Mutating a minibinder against an ArsR family regulator

The surface this binder covers combines strands carrying hydrophobic and aromatic side chains, a neighbouring loop with exposed backbone, and part of a helix. It belongs to an ArsR family transcriptional regulator from Enterobacter, and the sequence shown may be one domain of that protein.

Target: MADPSRVKMLCALMDGRAWTATELSAVADVAASTASGHLSRLLDGKLIACLSQGRHRYYCLSGHDVAELVEQLMGLSWSRMVQR

Starting binder, 82 residues: SNSPNEVTIRVPKKLAEKVREEMKEGVEVTLRRDGDYYIVTIRIPGAKAVVVAHPEDENELFIFVRDEEKGEYDEATYTIKV

Backbone model:
Amino acid sequence: MADPSRVKMLCALMDGRAWTATELSAVADVAASTASGHLSRLLDGKLIACLSQGRHRYYCLSGHDVAELVEQLMGLSWSRMVQR
Amino acid sequence: SNSPNEVTIRVPKKLAEKVREEMKEGVEVTLRRDGDYYIVTIRIPGAKAVVVAHPEDENELFIFVRDEEKGEYDEATYTIKV
């Protein structure tokens, strides 16, 4: 959970939408292989779910409780950034 | 947005109209105009979760309705395209 790139990917999913691995790699500014590894770990941890449509694969937060957890993580990061 | 059976999205007018036209039975759709876009709230009573695939070109919307908790879903419940 402490990896900054995985946190950025989780933050992107907070809008209640499902995103592709390509979109998430762009948001977190990491290589596609790195994003794929993060998504695998998040899936294994049950923090995200996978949604398929045709040949496309999307990812979303697994539930509302995860969204609340991510919101608290964002709050801690945001508070430190804003305090200056 | 703290309700798992609803989602709110900002989409172009034509896509919003298509959503209202196609999602009628068992679905609550509300629209609020925001300039050239609409804020669309889709609520599905009884659903465990409602999730929308992010439309890159804004002419498509994929809506996934979760009726149980699982780690993966196959095929959108609704496909909206202008």
């Amino acid at each position: 959970m402490a990896d900054p790139s995985r946190v950025k990917m989780l933050c992107a999913l907070m809008d209640g939408r499902a995103w592709t691995a390509t979109e998430l790699s762009a948001v977190a500014d990491v290589a596609a292989s790195t994003a794929s590894g993060h998504l695998s770990r998040l899936l294994d941890g049950k923090l995200i779910a996978c949604l398929s449509q045709g040949r496309h694969r999307y990812y979303c937060l697994s539930g509302h409780d995860v969204a609340e957890l991510v919101e608290q993580l964002m709050g801690l990061s945001w508070s430190r950034m804003v305090q200056r | 947005s703290n309700s798992p059976n609803e989602v709110t999205i900002r989409v172009p007018k034509k896509l919003a109209e298509k959503v209202r036209e196609e999602m009628k039975e068992g679905v609550e759709v509300t629209l609020r105009r925001d300039g050239d876009y609409y804020i669309v709230t889709i609520r599905i009573p009884g659903a465990k979760a409602v999730v929308v695939a992010h439309p890159e070109d804004e002419n498509e919307l994929f809506i996934f309705v979760r009726d149980e908790e699982k780690g993966e879903y196959d095929e959108a419940t609704y496909t909206i395209k202008v």

Nothing here is measured in a lab: structures and outcomes alike are computer predictions. Each step mutates the best design so far, and its mutations carry forward only if they improve on it.

Problem 1. A to V at position 53 and E to L at position 75 alter a strand residue resting on target Y58 and a loop residue sharing a backbone hydrogen bond with target S52. Is the variant at least as good as the start?

Solution. No, it is predicted to fall far short, with no reliable placement on the target. Valine may crowd target Y58, but either mutation could be responsible.

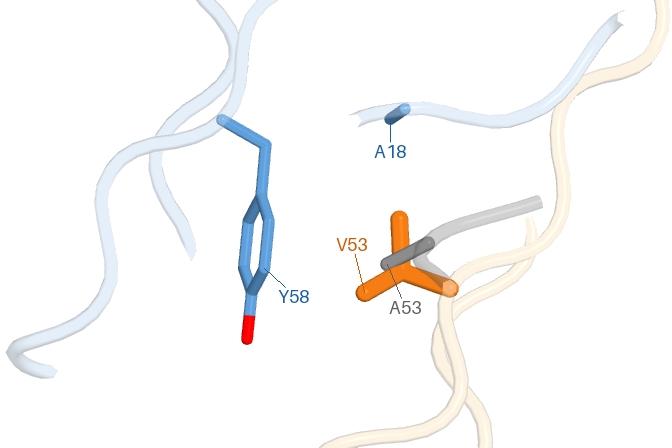
A to V at position 53 beside target A18 and Y58, with the old side chain gray, the new one orange and target residues blue. The close-ups each come from a single predicted structure, whose polar contacts are dashed; only those that persist from model to model count as bonds in the text.

Problem 2. Imagine R to W at position 10 and E to Q at position 75. Binder R10 has no lasting target contact, while E75 bonds to target S52 through the backbone. How would affinity compare?

Solution. Predicted affinity is roughly unchanged. Binder W10 finds no partner, and Q75 loses the bond and only grazes target Q53. A new salt bridge from binder K70 to target D65 may help offset the losses.

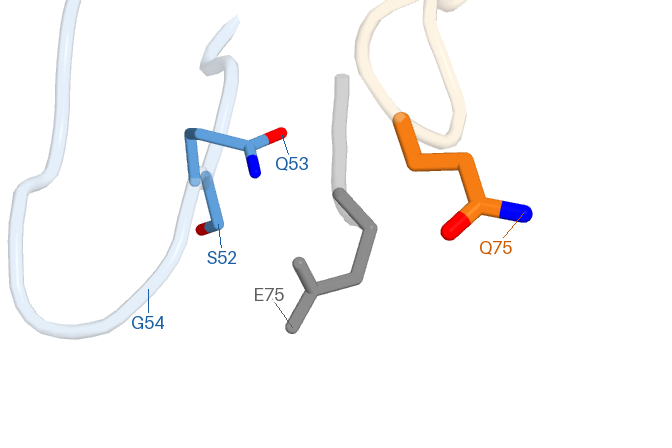
E to Q at position 75, with target S52, Q53 and G54.

Problem 3. S to D at position 1 and V to I at position 7 replace residues that brush target H64 and G16, respectively. Would this variant outcompete the best design so far?

Solution. Plausibly not; they are predicted to be evenly matched. Binder I7 settles against target G16 and D1 makes no stable contact, small adjustments with no apparent net benefit.

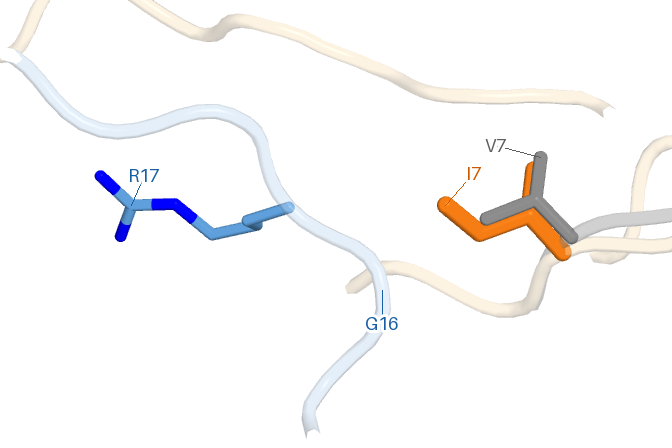
V to I at position 7, with target G16 and R17.

Problem 4. E to H at position 75 comes alone, at the loop residue whose backbone pairs with target S52. Would the binder lose grip?

Solution. No, its predicted grip tightens, and H75 is kept. The backbone bond persists, binder V52 gains one with target G16, and binder A76 packs against target Q53, although binder G71 loses its bond to target C50. Since position 75 keeps the same contact, the benefit may come from a subtle reseating of the binder.

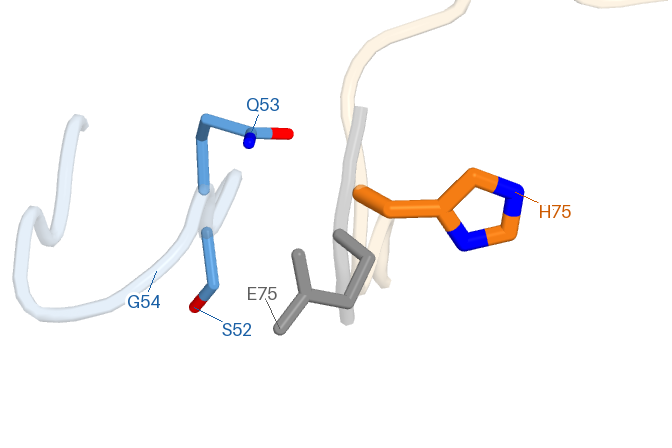
E to H at position 75, with target S52, Q53 and G54.

Problem 5. Binder V7 lies against target G16, and binder H54 now skims target E23 and Y58. Do V to N at position 7 and H to W at position 54 leave binding intact?

Solution. No, predicted binding is impaired. Binder N7 hydrogen bonds to the backbone of target G16 and binder W54 engages target R17, but binder V52 loses its backbone bond to target G16. The new contacts may not repay that disturbed pairing.

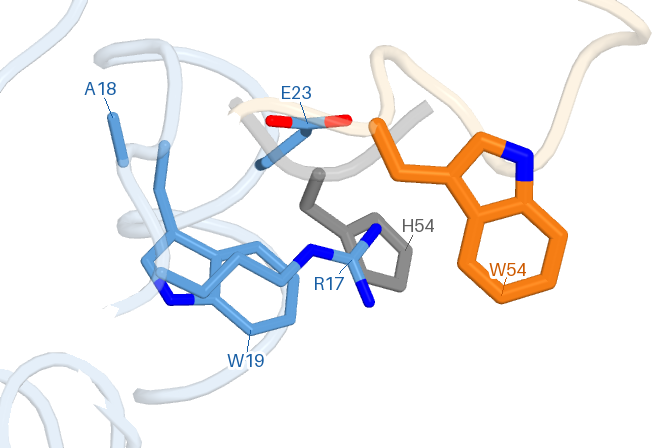
H to W at position 54, with target R17, A18, W19 and E23.

Problem 6. V to H at position 51 replaces a strand residue touching target A18 and L51, and A to T at position 76 replaces one that packs and hydrogen bonds with target Q53. Is the variant worth pursuing?

Solution. Yes, it is predicted to bind better, and both mutations carry forward. Binder H51 lies against target L51 and C60, while binder T76 has no persistent contact. Binder I9 now meets target R17, and binder A53 and F64 meet target A18. The flat histidine ring may suit this patch, though its effect is not isolated.

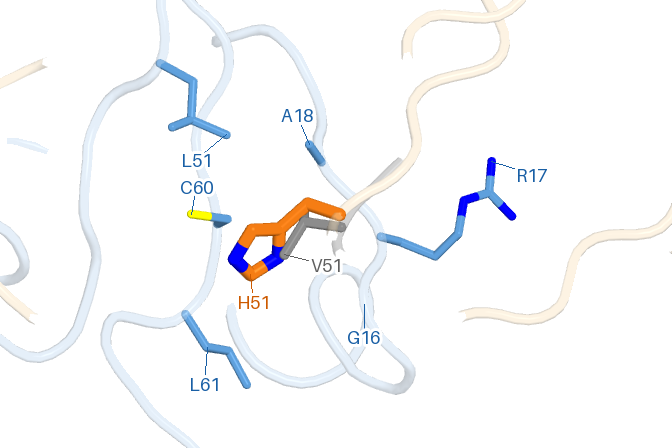
V to H at position 51, with target residues including G16, A18, L51 and C60.

Problem 7. H to G at position 75 removes a side chain that now leans on target L51. Does the variant at least match the best design so far?

Solution. No, it falls short in the prediction. Binder G75 has no steady partner, and binder F64 leaves target A18. Glycine probably costs packing and makes the loop more flexible.

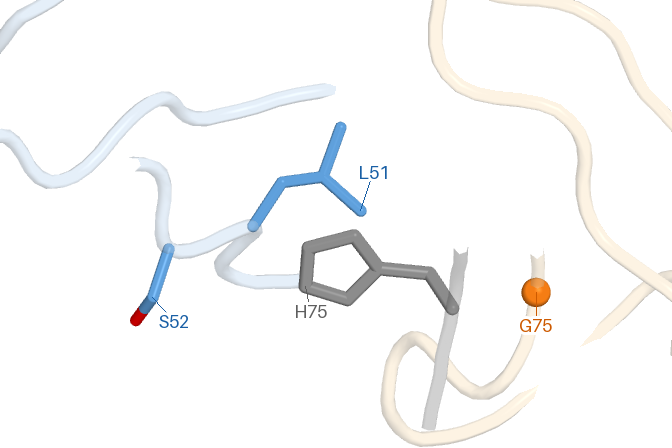
H to G at position 75, with target L51 and S52.

Problem 8. Picture V to T at position 52 with F to Y at position 62. Binder V52 pairs its backbone with target G16 and A18, and binder F62 rests on target Q53 and Y58. What happens to affinity?

Solution. Predicted affinity is far lower, although both positions keep those contacts. Binder I9 leaves target R17, and binder H51 trades packing against target L51 for a hydrogen bond to target G16. Each mutation introduces a hydroxyl that may be costly to bury, but the contacts hardly explain so large a drop.

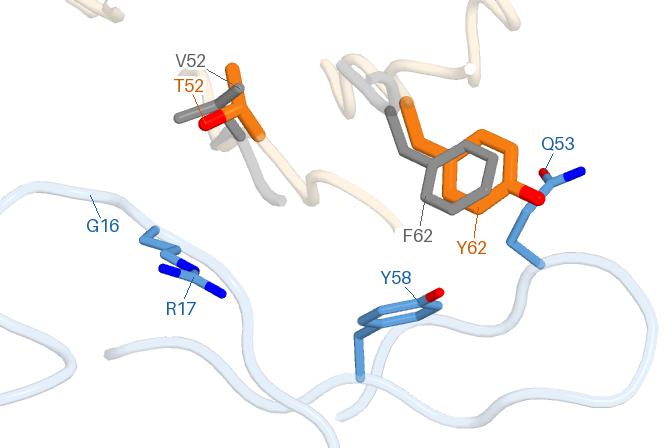
V to T at position 52 and F to Y at position 62, with target G16, R17, Q53 and Y58.

Problem 9. S to L at position 3 changes a loop residue with no regular target contact, and V to A at position 7 changes one lying against target G16. Would the variant outcompete the best design so far?

Solution. Yes, the prediction suggests it would, and both mutations stay. Binder L3 remains unengaged, and A7 still touches target G16. Binder T8 gains a backbone bond with target D15, and binder T77 packs against target Q53. Alanine may let its strand approach more closely, though leucine could also contribute.

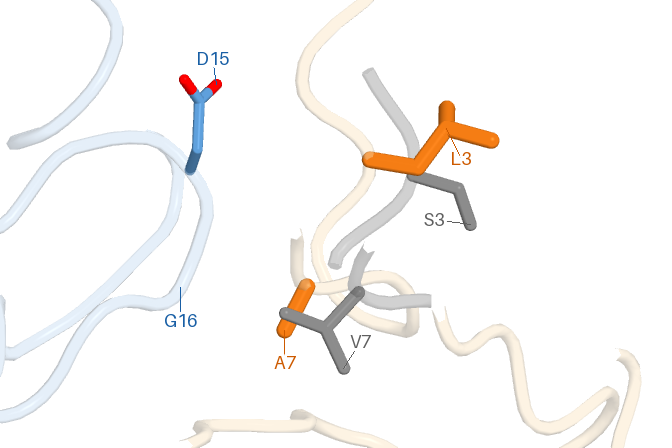
V to A at position 7 and S to L at position 3, with target D15 and G16.

Problem 10. Binder P55 grazes target E23 and Y58, and binder F62 sits against target Q53 and Y58. Would P to G at position 55 with F to L at position 62 loosen the grip?

Solution. No, the modelled grip tightens, and both are retained. Binder L62 keeps the same partners, and G55 just brushes target Y58. The backbone of binder H54 now hydrogen bonds to target Y58, and binder E56 bonds to target H56. A freer loop, a smaller hydrophobic neighbour, or both may allow these bonds.

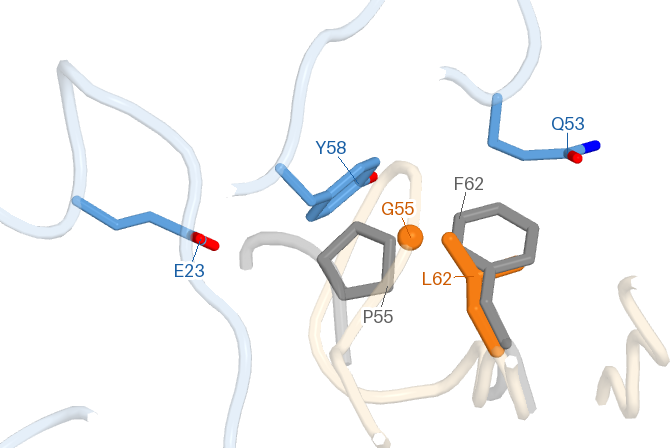
F to L at position 62 and P to G at position 55, with target E23, Q53 and Y58.

Problem 11. Binder A7 nestles against target G16. Does A to H at position 7 leave binding intact?

Solution. No, it severely impairs predicted binding. Binder H7 still touches target G16 and adds a hydrogen bond to its backbone, but the bonds from binder T8 to target D15 and from the binder N2 backbone to target H64 disappear. Valine and isoleucine are tolerated in earlier designs, so the wider, polar ring may be what disrupts the pairing.

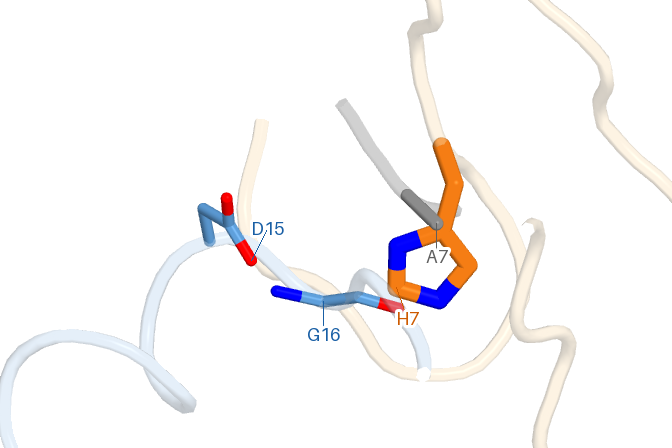
A to H at position 7, with target D15 and G16.

Problem 12. A to L at position 7 alters the contact with target G16, and F to E at position 64 replaces a ring spanning target L51, Q53 and Y58. Is this one worth pursuing?

Solution. No, it is predicted to bind far worse, and no dependable binding arrangement emerges. A charge on a largely hydrophobic patch is a likely cost, and leucine may crowd the target loop, but the two effects cannot be separated.

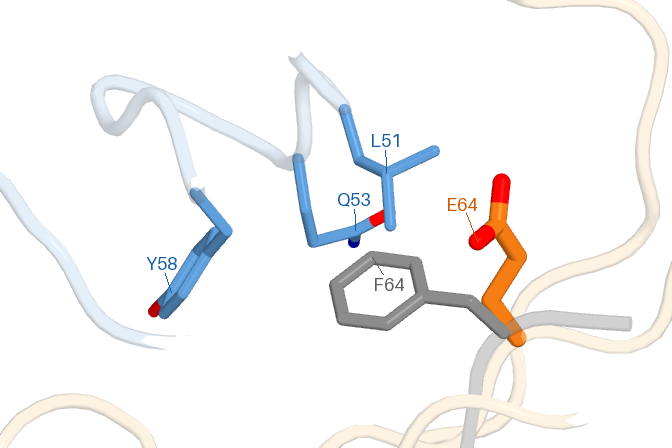
F to E at position 64, with the variant laid onto the earlier design's pose beside target L51, Q53 and Y58.

Problem 13. D to Y at position 67 changes a loop residue with no sustained target contact. Is the variant at least as good as the best design so far?

Solution. Yes, it is a predicted match, so the best design so far stands. Binder Y67 also finds no partner, which probably explains the tie, although binder H75 loses a hydrogen bond to the backbone of target S52.

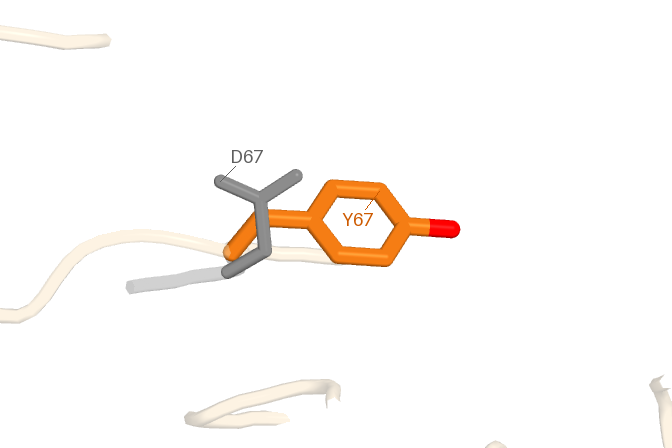
D to Y at position 67, with no target residue close enough to draw.

Problem 14. Imagine changing only F to Y at position 64, where the ring touches target L51, Q53 and Y58. How would affinity compare?

Solution. Predicted affinity is lower. Binder Y64 retains only target L51, binder E56 loses its bond to target H56, and binder H75 loses its contacts with target L51 and S52. The added hydroxyl seems to shift the ring and unsettle the surrounding interface.

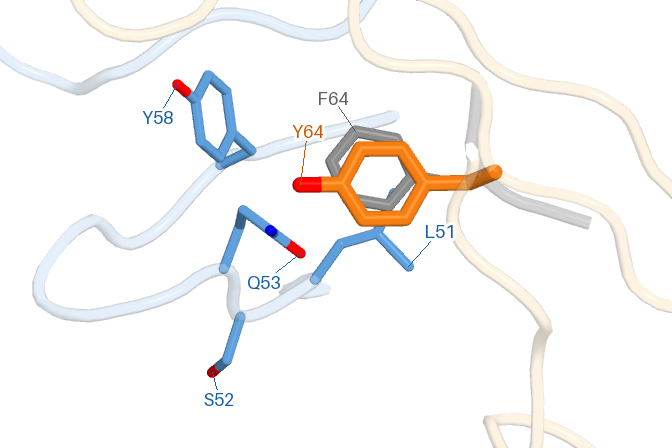
F to Y at position 64, with target L51, S52, Q53 and Y58.

Problem 15. Binder E56 forms a salt bridge with target R55 and a hydrogen bond with target H56. Would a variant with E to R at position 56 outcompete the best design so far?

Solution. No, it is predicted to lose by a wide margin. The binder sits differently, and its R56 holds no target contact. Reversing the charge probably turns attraction to target R55 into repulsion.

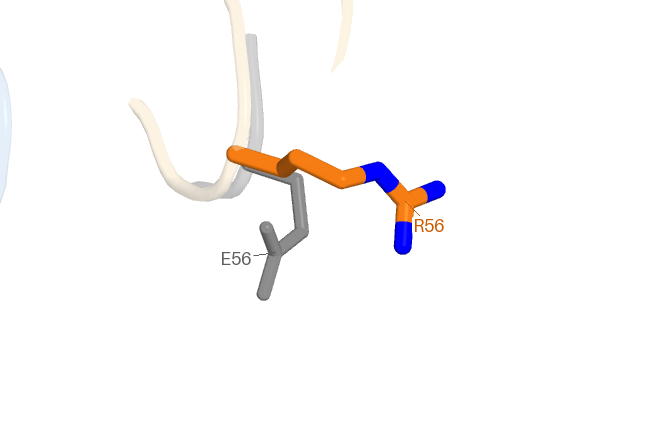
E to R at position 56, with the old binder laid onto the new pose and no target residue close enough to draw.

Problem 16. N to R at position 2 replaces a residue hydrogen bonded to target H64 and E71, and R to N at position 66 replaces one that skims target S62. Would the binder lose grip?

Solution. No, its predicted grip stays about the same. Binder R2 keeps the backbone bond to target H64 but loses the bond to E71, and binder N66 is unengaged. New contacts between binder S1 and target D15 may compensate.

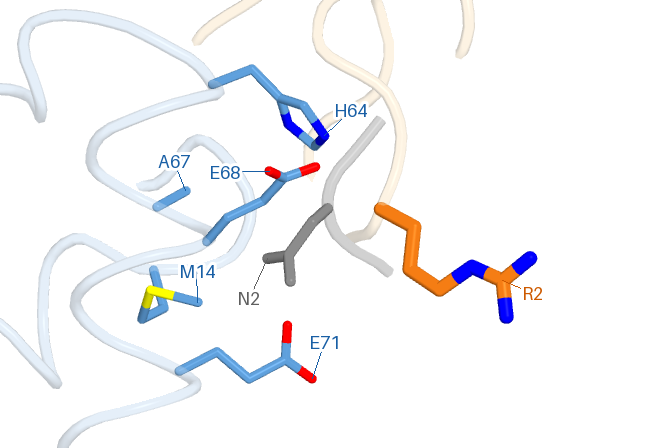
N to R at position 2, with target residues including H64, E68 and E71.

Problem 17. Binder H51 touches target G16, L51 and C60, and binder A53 touches target A18 and Y58. Do H to R at position 51 and A to M at position 53 leave binding intact?

Solution. No, predicted binding suffers greatly, and the binder cannot be placed with confidence. Longer side chains may push this central strand off the target, though neither mutation is tested alone.

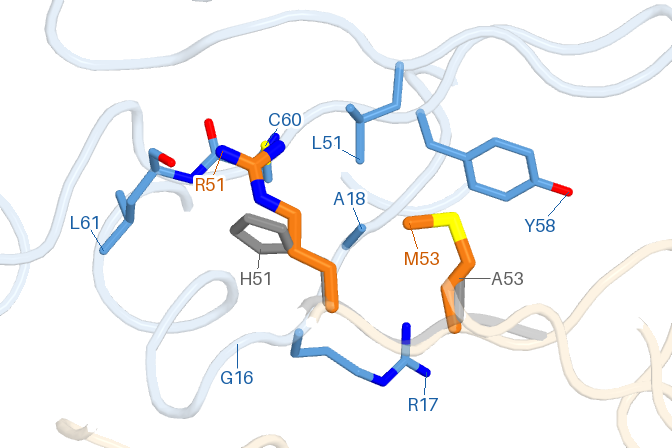
H to R at position 51 and A to M at position 53, laid onto the earlier design's pose near target G16, A18, L51, Y58 and C60.

Problem 18. R to I at position 66 accompanies H to E at position 75. Binder R66 grazes target S62, while binder H75 rests on target L51 and bonds to the backbone of target S52. Is the variant worth pursuing?

Solution. Not for binding, which is predicted to be about unchanged. Both new residues only brush target L51. Given step 4, isoleucine may offset the loss of histidine, or histidine may matter less in this design; the contacts do not settle it.

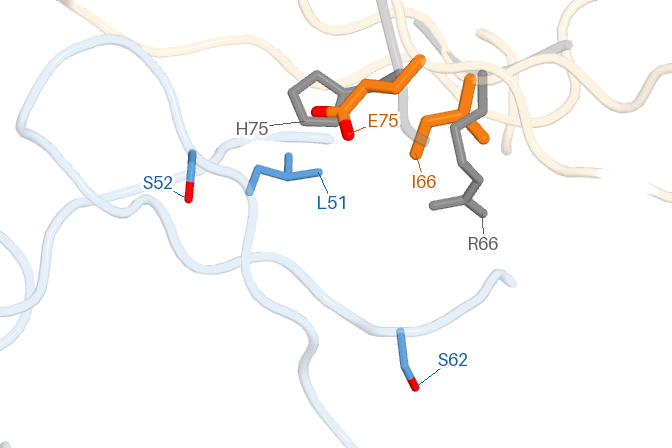
H to E at position 75 and R to I at position 66, with target L51, S52 and S62.

The best design overall comes from step 10. It carries S to L at position 3, V to A at position 7, V to H at position 51, P to G at position 55, F to L at position 62, E to H at position 75 and A to T at position 76. It is predicted to bind far better than the start, with a confidently modelled interface.

Final binder: SNLPNEATIRVPKKLAEKVREEMKEGVEVTLRRDGDYYIVTIRIPGAKAVHVAHGEDENELLIFVRDEEKGEYDHTTYTIKV

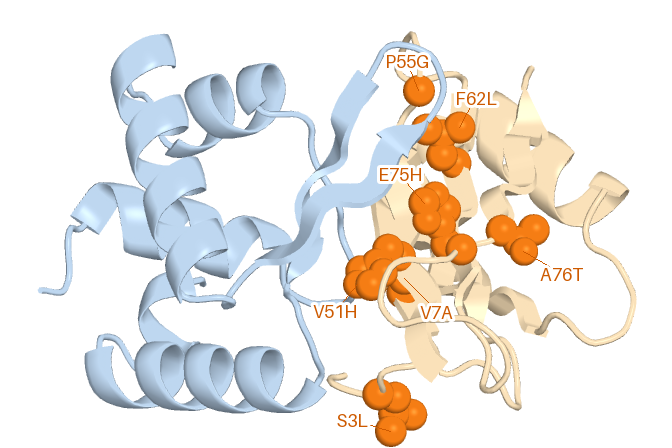
The whole final complex, with the target pale blue, the binder pale orange and side chains that differ from the start as orange spheres.

The predictions favor a binder that pairs its backbone with the target loop, through binder T8 to target D15 and binder V52 to target G16 and A18. Beside these bonds, they favor alanine at binder positions 7 and 53. Histidine at 7 is strongly disfavored, while the evidence against larger residues at 53 comes only from paired mutations.

Over target L51, Q53, Y58 and C60, the favored binder offers histidine at 51, hydrophobic leucine at 62 and phenylalanine at 64, with T77 meeting target Q53. Histidine at binder position 75 helps early and beats glycine, though it appears replaceable later. Near target R55 and H56, the predictions favor acidic binder E56, which follows a flexible glycine in the best design. They argue against a positive charge at binder position 56, a hydroxyl on the ring at 64, hydroxyls added together at 52 and 62, and long side chains introduced together at 51 and 53.